The target is the Wzt C-terminal domain-containing protein from Candidatus Curtissbacteria.

Target sequence: MFKKEKSLNSKMSDETLSVNLFVICDYALVSQEGKLSINGIFDNIYTEQTPSIHPQAFIVLSLKGKPLSEHDIKLEISSPNGKTIVINVPVRIGPNGAHNIVSRLSPLPLDEFGEYLVSVKEKQRNFGKLRFSVIKTKGQGEKTVN

Starting minibinder sequence: MSELDRFEIEISLYKNGELLFPLTATHDSDDEEELIAYAERAARRLLASFNSSDPDSGRSVSVTMRRIRR

Here is the predicted structure of the unmutated complex.
């Protein structure tokens, strides 16, 4: 028997940064009591054409880690055509071991059809992914009548 | 045990005066001055990462902080 415990000895109180939740949604907020509310999680946006806009979306990245620890994370944003943008985001984990980042996008530009991917990295470790797709609607929005 | 206040910090990224996106997070702290210093440091580091990935110098960052619970 190689080992009766897990192959790793990490514990939440001493742990590396991890993703609790990473979503795109219709609405999100953090209350005065510190509770995260998320409404309308989605994976797909349907539109007749690109470029276009989606009027409002929220991206939520909820993190867990060692209380009061500071980290530099990378958000690697890949568009359907393969273009990648890297953003380095400093974070600090709260005394309760949590940190919630909310981004309100009004509007969310829809430049291309296809899948968008956001990866969350710390140094070489990829520890979170968010995917959503922009999908062409069939001709229901196309009127043949003039 | 310390009494913690709750603050909301928003760091917003701009290019040529237009908002690209905001990053909003809640922080619990008993030292508001230290938290302000942290927020300023975080904003500067975020801005530096944008400058290195885009040679256009029209990027800027704003930071706001407000108390949302005593």

All structures here are predicted, and every binding outcome is computed from their interfaces rather than measured.

## Mutant 1: F21L

Binder Phe21, in the second strand, rests against target Ile87. With F21L, predicted engagement of the target intensifies. Leu21 keeps the Ile87 contact, so an aromatic ring appears unnecessary here, although the contacts do not explain the gain. F21L enters the working design.

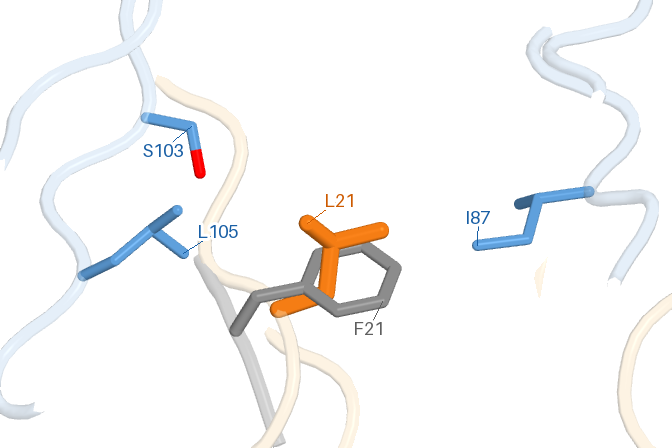
F21L beside target Ile87, Ser103 and Leu105, with the old side chain in gray, the new one in orange and target residues in blue. In every panel, a dashed line is a polar contact in that particular model; the text counts only contacts that most of the models share.

## Mutant 2: P22Y/S53E

Binder Pro22, in the second strand, makes a backbone hydrogen bond to target Ser103 and lies against Arg104. Binder Ser53, in the first helix, only grazes target Val86. By the model's reckoning, P22Y/S53E is a much weaker binder than the working design, and it is set aside.

Tyr22 bonds to the backbone of target Arg104 instead, and Glu53 has no steady partner. Binder Leu23 also trades target Ile101 for Ser103. The strand may sit less favorably, but neither change is tested alone.

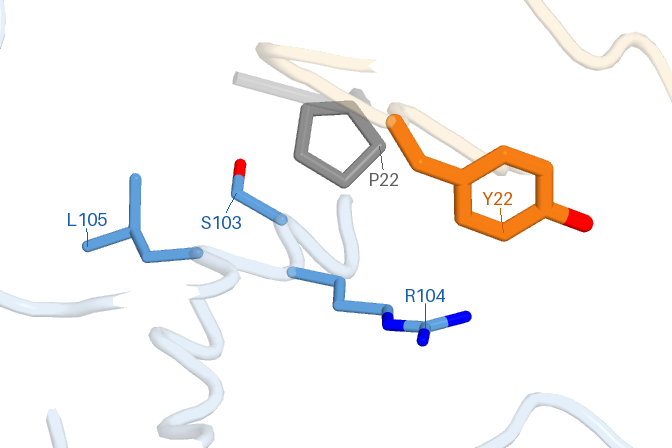
P22Y with target Ser103, Arg104 and Leu105.

## Mutant 3: R6K

Binder Arg6, in the first strand, hydrogen-bonds to the backbone of target loop residues Gln32 and Glu33 and touches Gly34. In the prediction, R6K looks like a worse binder than the working design. Lys6 leans on target Glu33 but forms neither bond. Arginine's broad guanidinium group probably bridges neighboring carbonyls in a way that lysine's single amine does not, despite their equal charge. Arg6 stays.

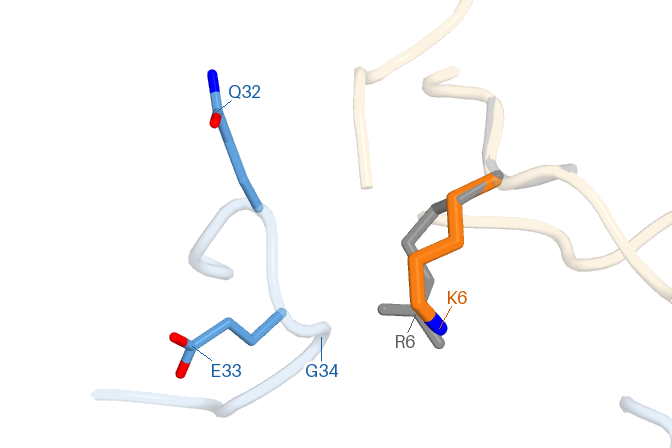
R6K with target Gln32, Glu33 and Gly34.

## Mutant 4: R6D/L23Y/F50K

These changes replace binder Arg6, which holds the target backbone at Gln32 and Glu33; second-strand Leu23, which packs against target Val89 and Ile101; and first-helix Phe50, which covers target Ile87. Predicted engagement wanes sharply, and the mutant is dropped.

No reliable bound arrangement emerges, so new contacts cannot be assigned. Each change is a plausible liability: aspartate cannot donate arginine's hydrogen bonds, tyrosine adds bulk and a hydroxyl at a nonpolar patch, and lysine puts a charge beside an isoleucine.

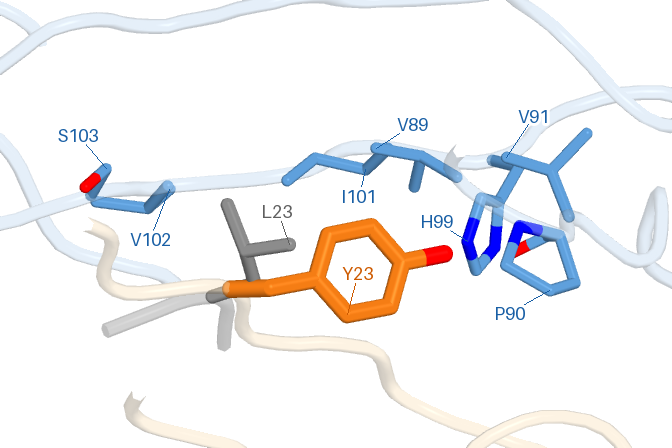
L23Y, laid onto the earlier design's pose, with target residues including Val89, Ile101 and Ser103.

## Mutant 5: T24L/D28L

In the binder's second strand, Thr24 pairs backbone to backbone with target Val102, and Asp28 sits against target Pro95. The model rates T24L/D28L a far weaker binder than the working design, which is retained. The mutant cannot be placed on the target with confidence. Losing threonine's β-branched, strand-favoring side chain may undermine the pairing, though D28L could equally be responsible.

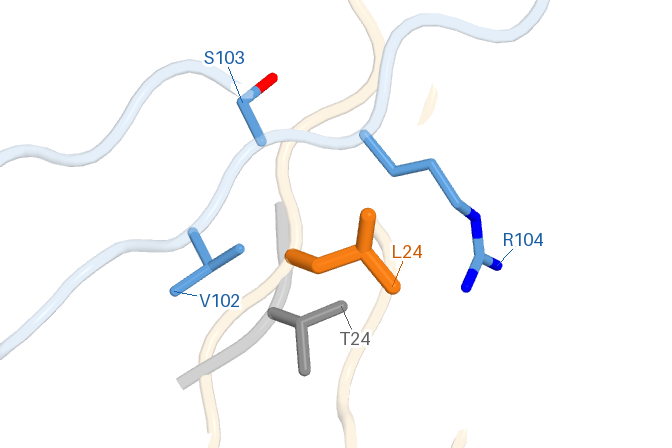
T24L with target Val102, Ser103 and Arg104.

## Mutant 6: T26I/L46I

Binder Thr26, in the second strand, only brushes target Val30, His99 and Asn100. Binder Leu46, in the first helix, is similarly loose against target Ile87 and Asn88. As modelled, T26I/L46I looks like a better binder than the working design.

Ile26 now packs against target Val30, and Ile46 against target Val89 and Pro90. Binder Arg69 gains a backbone hydrogen bond to target Gln32, while binder Leu21 and Arg41 lose their respective contacts with target Ile87 and Glu70. Firmer hydrophobic packing probably outweighs these losses, although the share of each change is unknown. Both are carried forward.

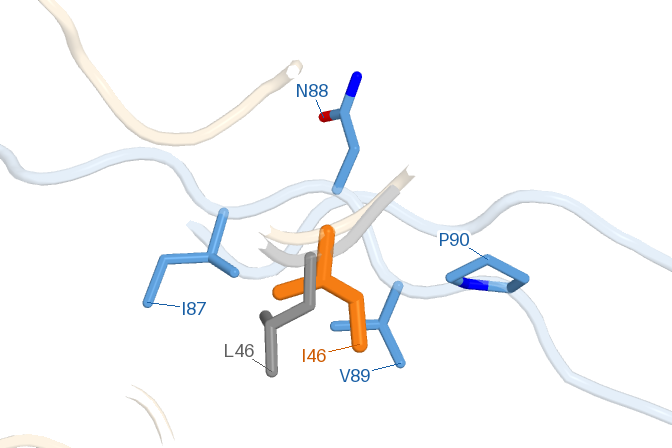
L46I with target Ile87, Asn88, Val89 and Pro90.

## Mutant 7: R69I

Arg69, in the binder's C-terminal tail, makes a backbone hydrogen bond to target Gln32. With R69I, computed engagement persists essentially unchanged. Ile69 scarcely reaches Gln32, suggesting that the lost bond and charge contribute little. The working design keeps Arg69.

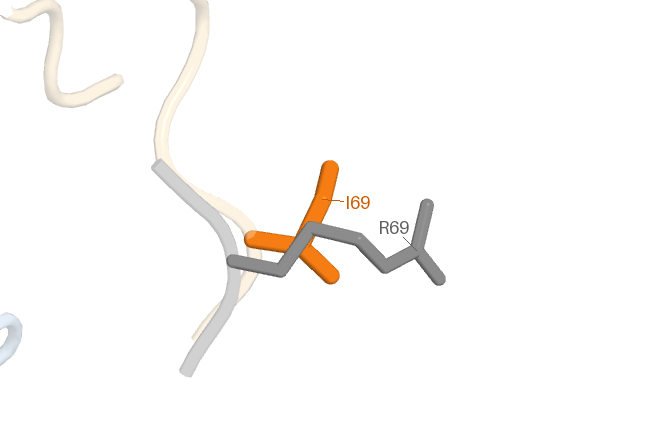
R69I, with no target residue near enough to be drawn.

## Mutant 8: L4A/L23I/T24K

Binder Leu4, in the N-terminal loop, touches target Pro95. Binder Leu23 spans target Val89 and Ile101, and Thr24 pairs with target Val102. By the model's reckoning, L4A/L23I/T24K binds far more weakly than the working design, and it is not kept.

Ala4 has no lasting contact, Ile23 retains only target Val89, and binder Ile46 loses that same valine. Lys24 preserves the backbone pairing. Thinner hydrophobic packing is a likely cause, even though binder Leu21 regains target Ile87, but no single change can be blamed.

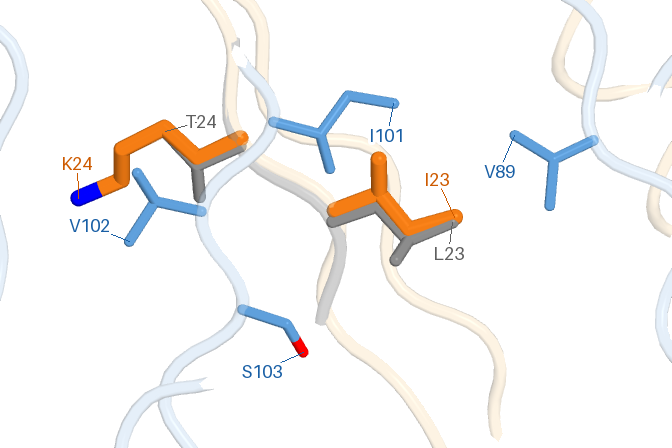
L23I/T24K with target Val89, Ile101, Val102 and Ser103.

## Mutant 9: A25L

Binder Ala25, in the second strand, has only glancing contact with target His99 and Asn100. In the prediction, A25L looks like a much worse binder than the working design.

Leu25 reaches target Ile101, and some contacts appear elsewhere. However, binder Leu23 loses target Val89, binder Asp28 loses target Pro95, and the hydrogen bond from binder Tyr38 moves along the target backbone from Arg92 to Pro90. The larger side chain seems to act as a wedge, displacing its neighbors. Ala25 stays.

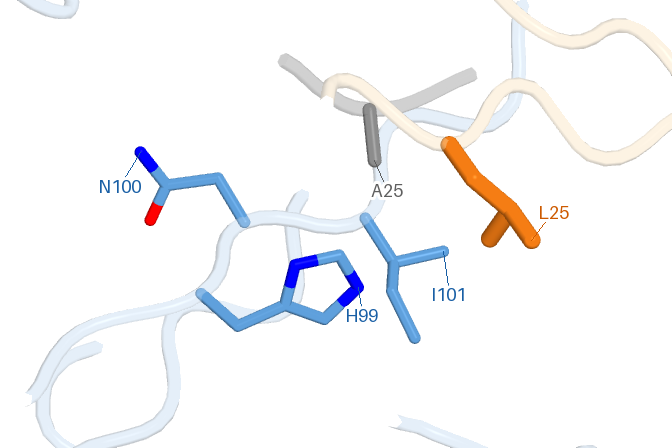
A25L with target His99, Asn100 and Ile101.

## Mutant 10: H27Q/R45K

Binder His27, in the second strand, lies against target His99. Binder Arg45, in the first helix, forms a salt bridge with target Asp72 and touches Pro90. Modelled engagement falls steeply with H27Q/R45K, so neither change is adopted.

Gln27 hydrogen-bonds to target His99 and the Arg92 backbone, while Lys45 keeps both of arginine's contacts. These interactions do not explain the drop; the histidine ring or the guanidinium group may offer a fit that its replacement lacks.

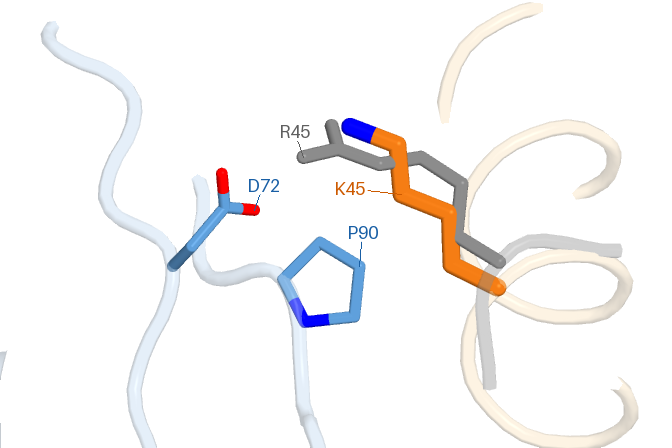
R45K with target Asp72 and Pro90.

## Mutant 11: R70D

Arg70, the binder's C-terminal residue, only skims target Gln32. The model rates R70D about as good a binder as the working design. Asp70 is just as peripheral, which probably explains why reversing the charge matters so little. The change is not carried forward.

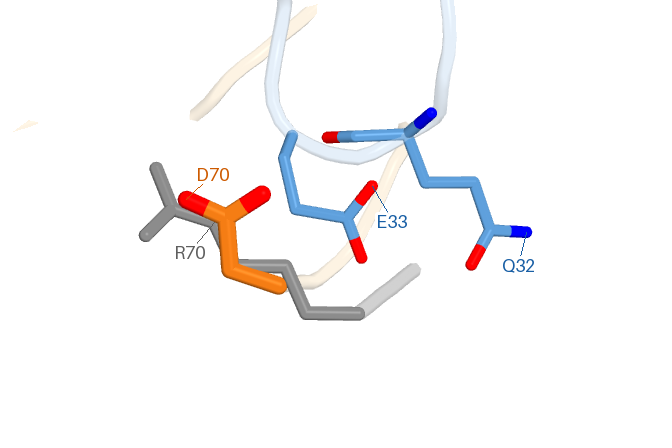
R70D with target Gln32 and Glu33.

## Mutant 12: Y38Q

Binder Tyr38, in the first helix, packs against target Arg92 and hydrogen-bonds to its backbone. As modelled, Y38Q looks like a far worse binder than the working design, and it is discarded. The prediction settles on no dependable pose. Glutamine can still form hydrogen bonds, so the missing feature is probably the broad aromatic surface.

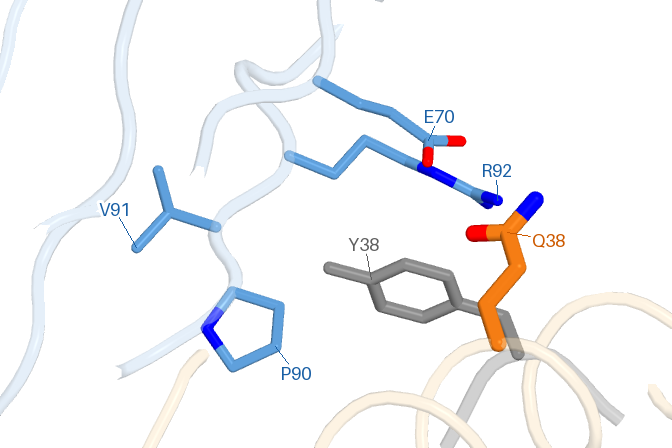
Y38Q, laid onto the earlier design's pose, with target Glu70, Pro90, Val91 and Arg92.

## Mutant 13: Y38K/F50Y/R70L

Binder Tyr38 holds target Arg92, binder Phe50 covers target Ile87, and binder Arg70 hardly meets target Gln32. With Y38K/F50Y/R70L, predicted engagement wanes greatly, and the working design stands.

The mutant's position on the target is uncertain. Lys38 lacks a ring and would bring positive charge near target Arg92, a reading consistent with Y38Q. A new hydroxyl near target Ile87 may add to the cost, but the effects are not separated.

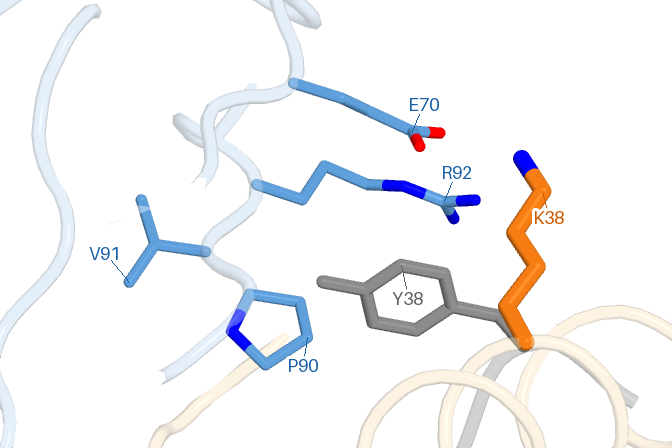
Y38K, laid onto the earlier design's pose, with target Glu70, Pro90, Val91 and Arg92.

## Mutant 14: L23M/A25S/L35M

Binder Leu23 rests on target Val89 and Ile101. Binder Ala25 lightly touches target His99 and Asn100, as first-helix Leu35 does target Arg92. By the model's reckoning, L23M/A25S/L35M is a weaker binder than the working design, and it is set aside.

The new residues keep the same partners, and only the seemingly dispensable bond from binder Arg69 disappears, so the contacts leave the decline unexplained. Methionine's flexibility or serine's polarity in a confined spot could contribute.

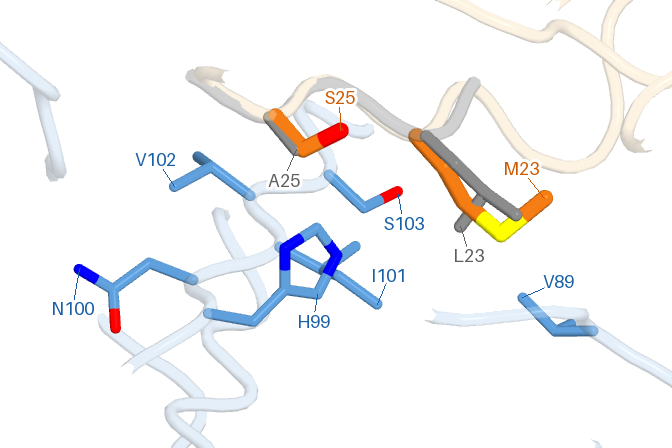
L23M/A25S with target residues including Val89, His99, Asn100 and Ile101.

## Mutant 15: L19E/E34Q/Y38F

Binder Leu19, in the second strand, has no stable target contact. In the binder's first helix, Glu34 forms a salt bridge with target Arg92, while Tyr38 packs against that arginine and bonds to its backbone. In the prediction, L19E/E34Q/Y38F looks like a better binder than the working design.

Phe38 nestles among target Glu70, Pro90, Val91 and Arg92. Gln34 gives up the salt bridge, and Glu19 merely grazes target Arg104. Binder Asp28 gains a backbone hydrogen bond to target Arg92, while binder Arg41 escapes that residue's like charge and pairs again with target Glu70. Binder Ile46 loses target Pro90. Removing the hydroxyl may let the ring seat more fully, but Y38F is not tested alone. All three changes join the working design.

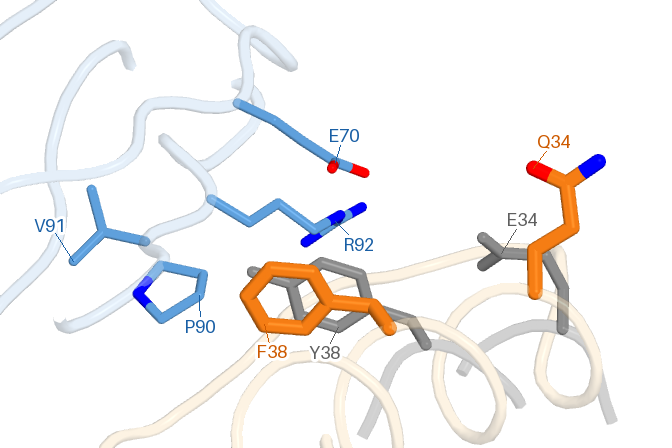
E34Q/Y38F with target Glu70, Pro90, Val91 and Arg92.

## Mutant 16: P22L/T24S/H27E

Along the binder's second strand, Pro22 contacts target Ser103 and Arg104, Thr24 pairs with target Val102, and His27 meets target His99. Computed engagement wanes with P22L/T24S/H27E, and the changes are not kept.

Leu22 bonds to the backbone of target Arg104, Ser24 maintains the pairing, and Glu27 exchanges target His99 for a salt bridge with Arg92. Binder Leu23 and Ile46 both lose target Val89. As with P22Y/S53E, the strand may shift, and the new polar contacts apparently fail to repay the lost packing.

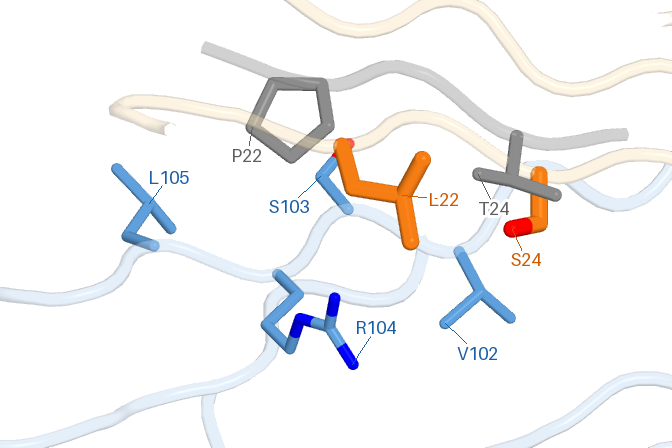
P22L/T24S with target Val102, Ser103, Arg104 and Leu105.

## The resulting design

The overall best design carries F21L/T26I/L46I/L19E/E34Q/Y38F. It has a confidently modelled interface and is predicted to bind far better than the starting design.

Final sequence: MSELDRFEIEISLYKNGEELLPLTAIHDSDDEEQLIAFAERAARRILASFNSSDPDSGRSVSVTMRRIRR

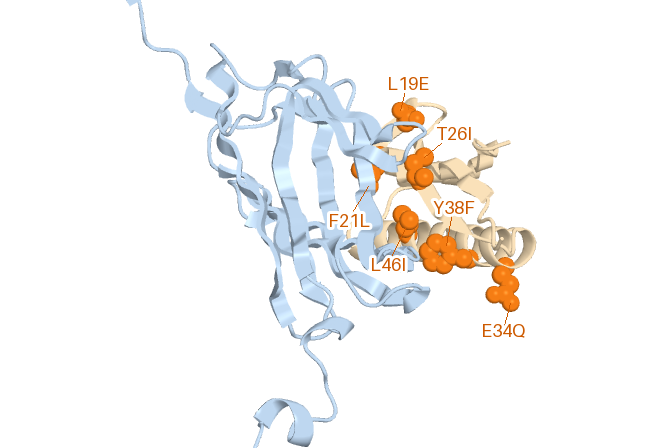
The whole final complex, with the target in pale blue, the binder in pale orange and side chains that differ from the start as orange spheres.

The predictions favor a binder that pairs one strand with the target backbone at Val102 and lays a helix over the target stretch from Ile85 to Arg92. On the binder strand, they favor Leu23 against target Val89 and Ile101, Ile26 against target Val30, and a small alanine at position 25. Binder Pro22, Thr24 and His27 also seem worth keeping, although each is replaced only alongside other changes, and leucine is preferred to phenylalanine at position 21.

On the binder helix, the predictions favor an aromatic ring at position 38, with no need for a hydroxyl, plus hydrophobic Ile46 on target Val89 and Phe50 on target Ile85 and Ile87. Binder Arg41 and Arg45 complement target Glu70 and Asp72. Beyond the helix, binder position 6 calls for arginine to hold the backbone of target Gln32 and Glu33, whereas binder positions 69 and 70 tolerate the changes tried.

The predictions disfavor bulk at binder position 25, loss of the ring at 38, lysine at 6, and combinations that pull Leu23 off its hydrophobic patch, even when they add hydrogen bonds or salt bridges elsewhere.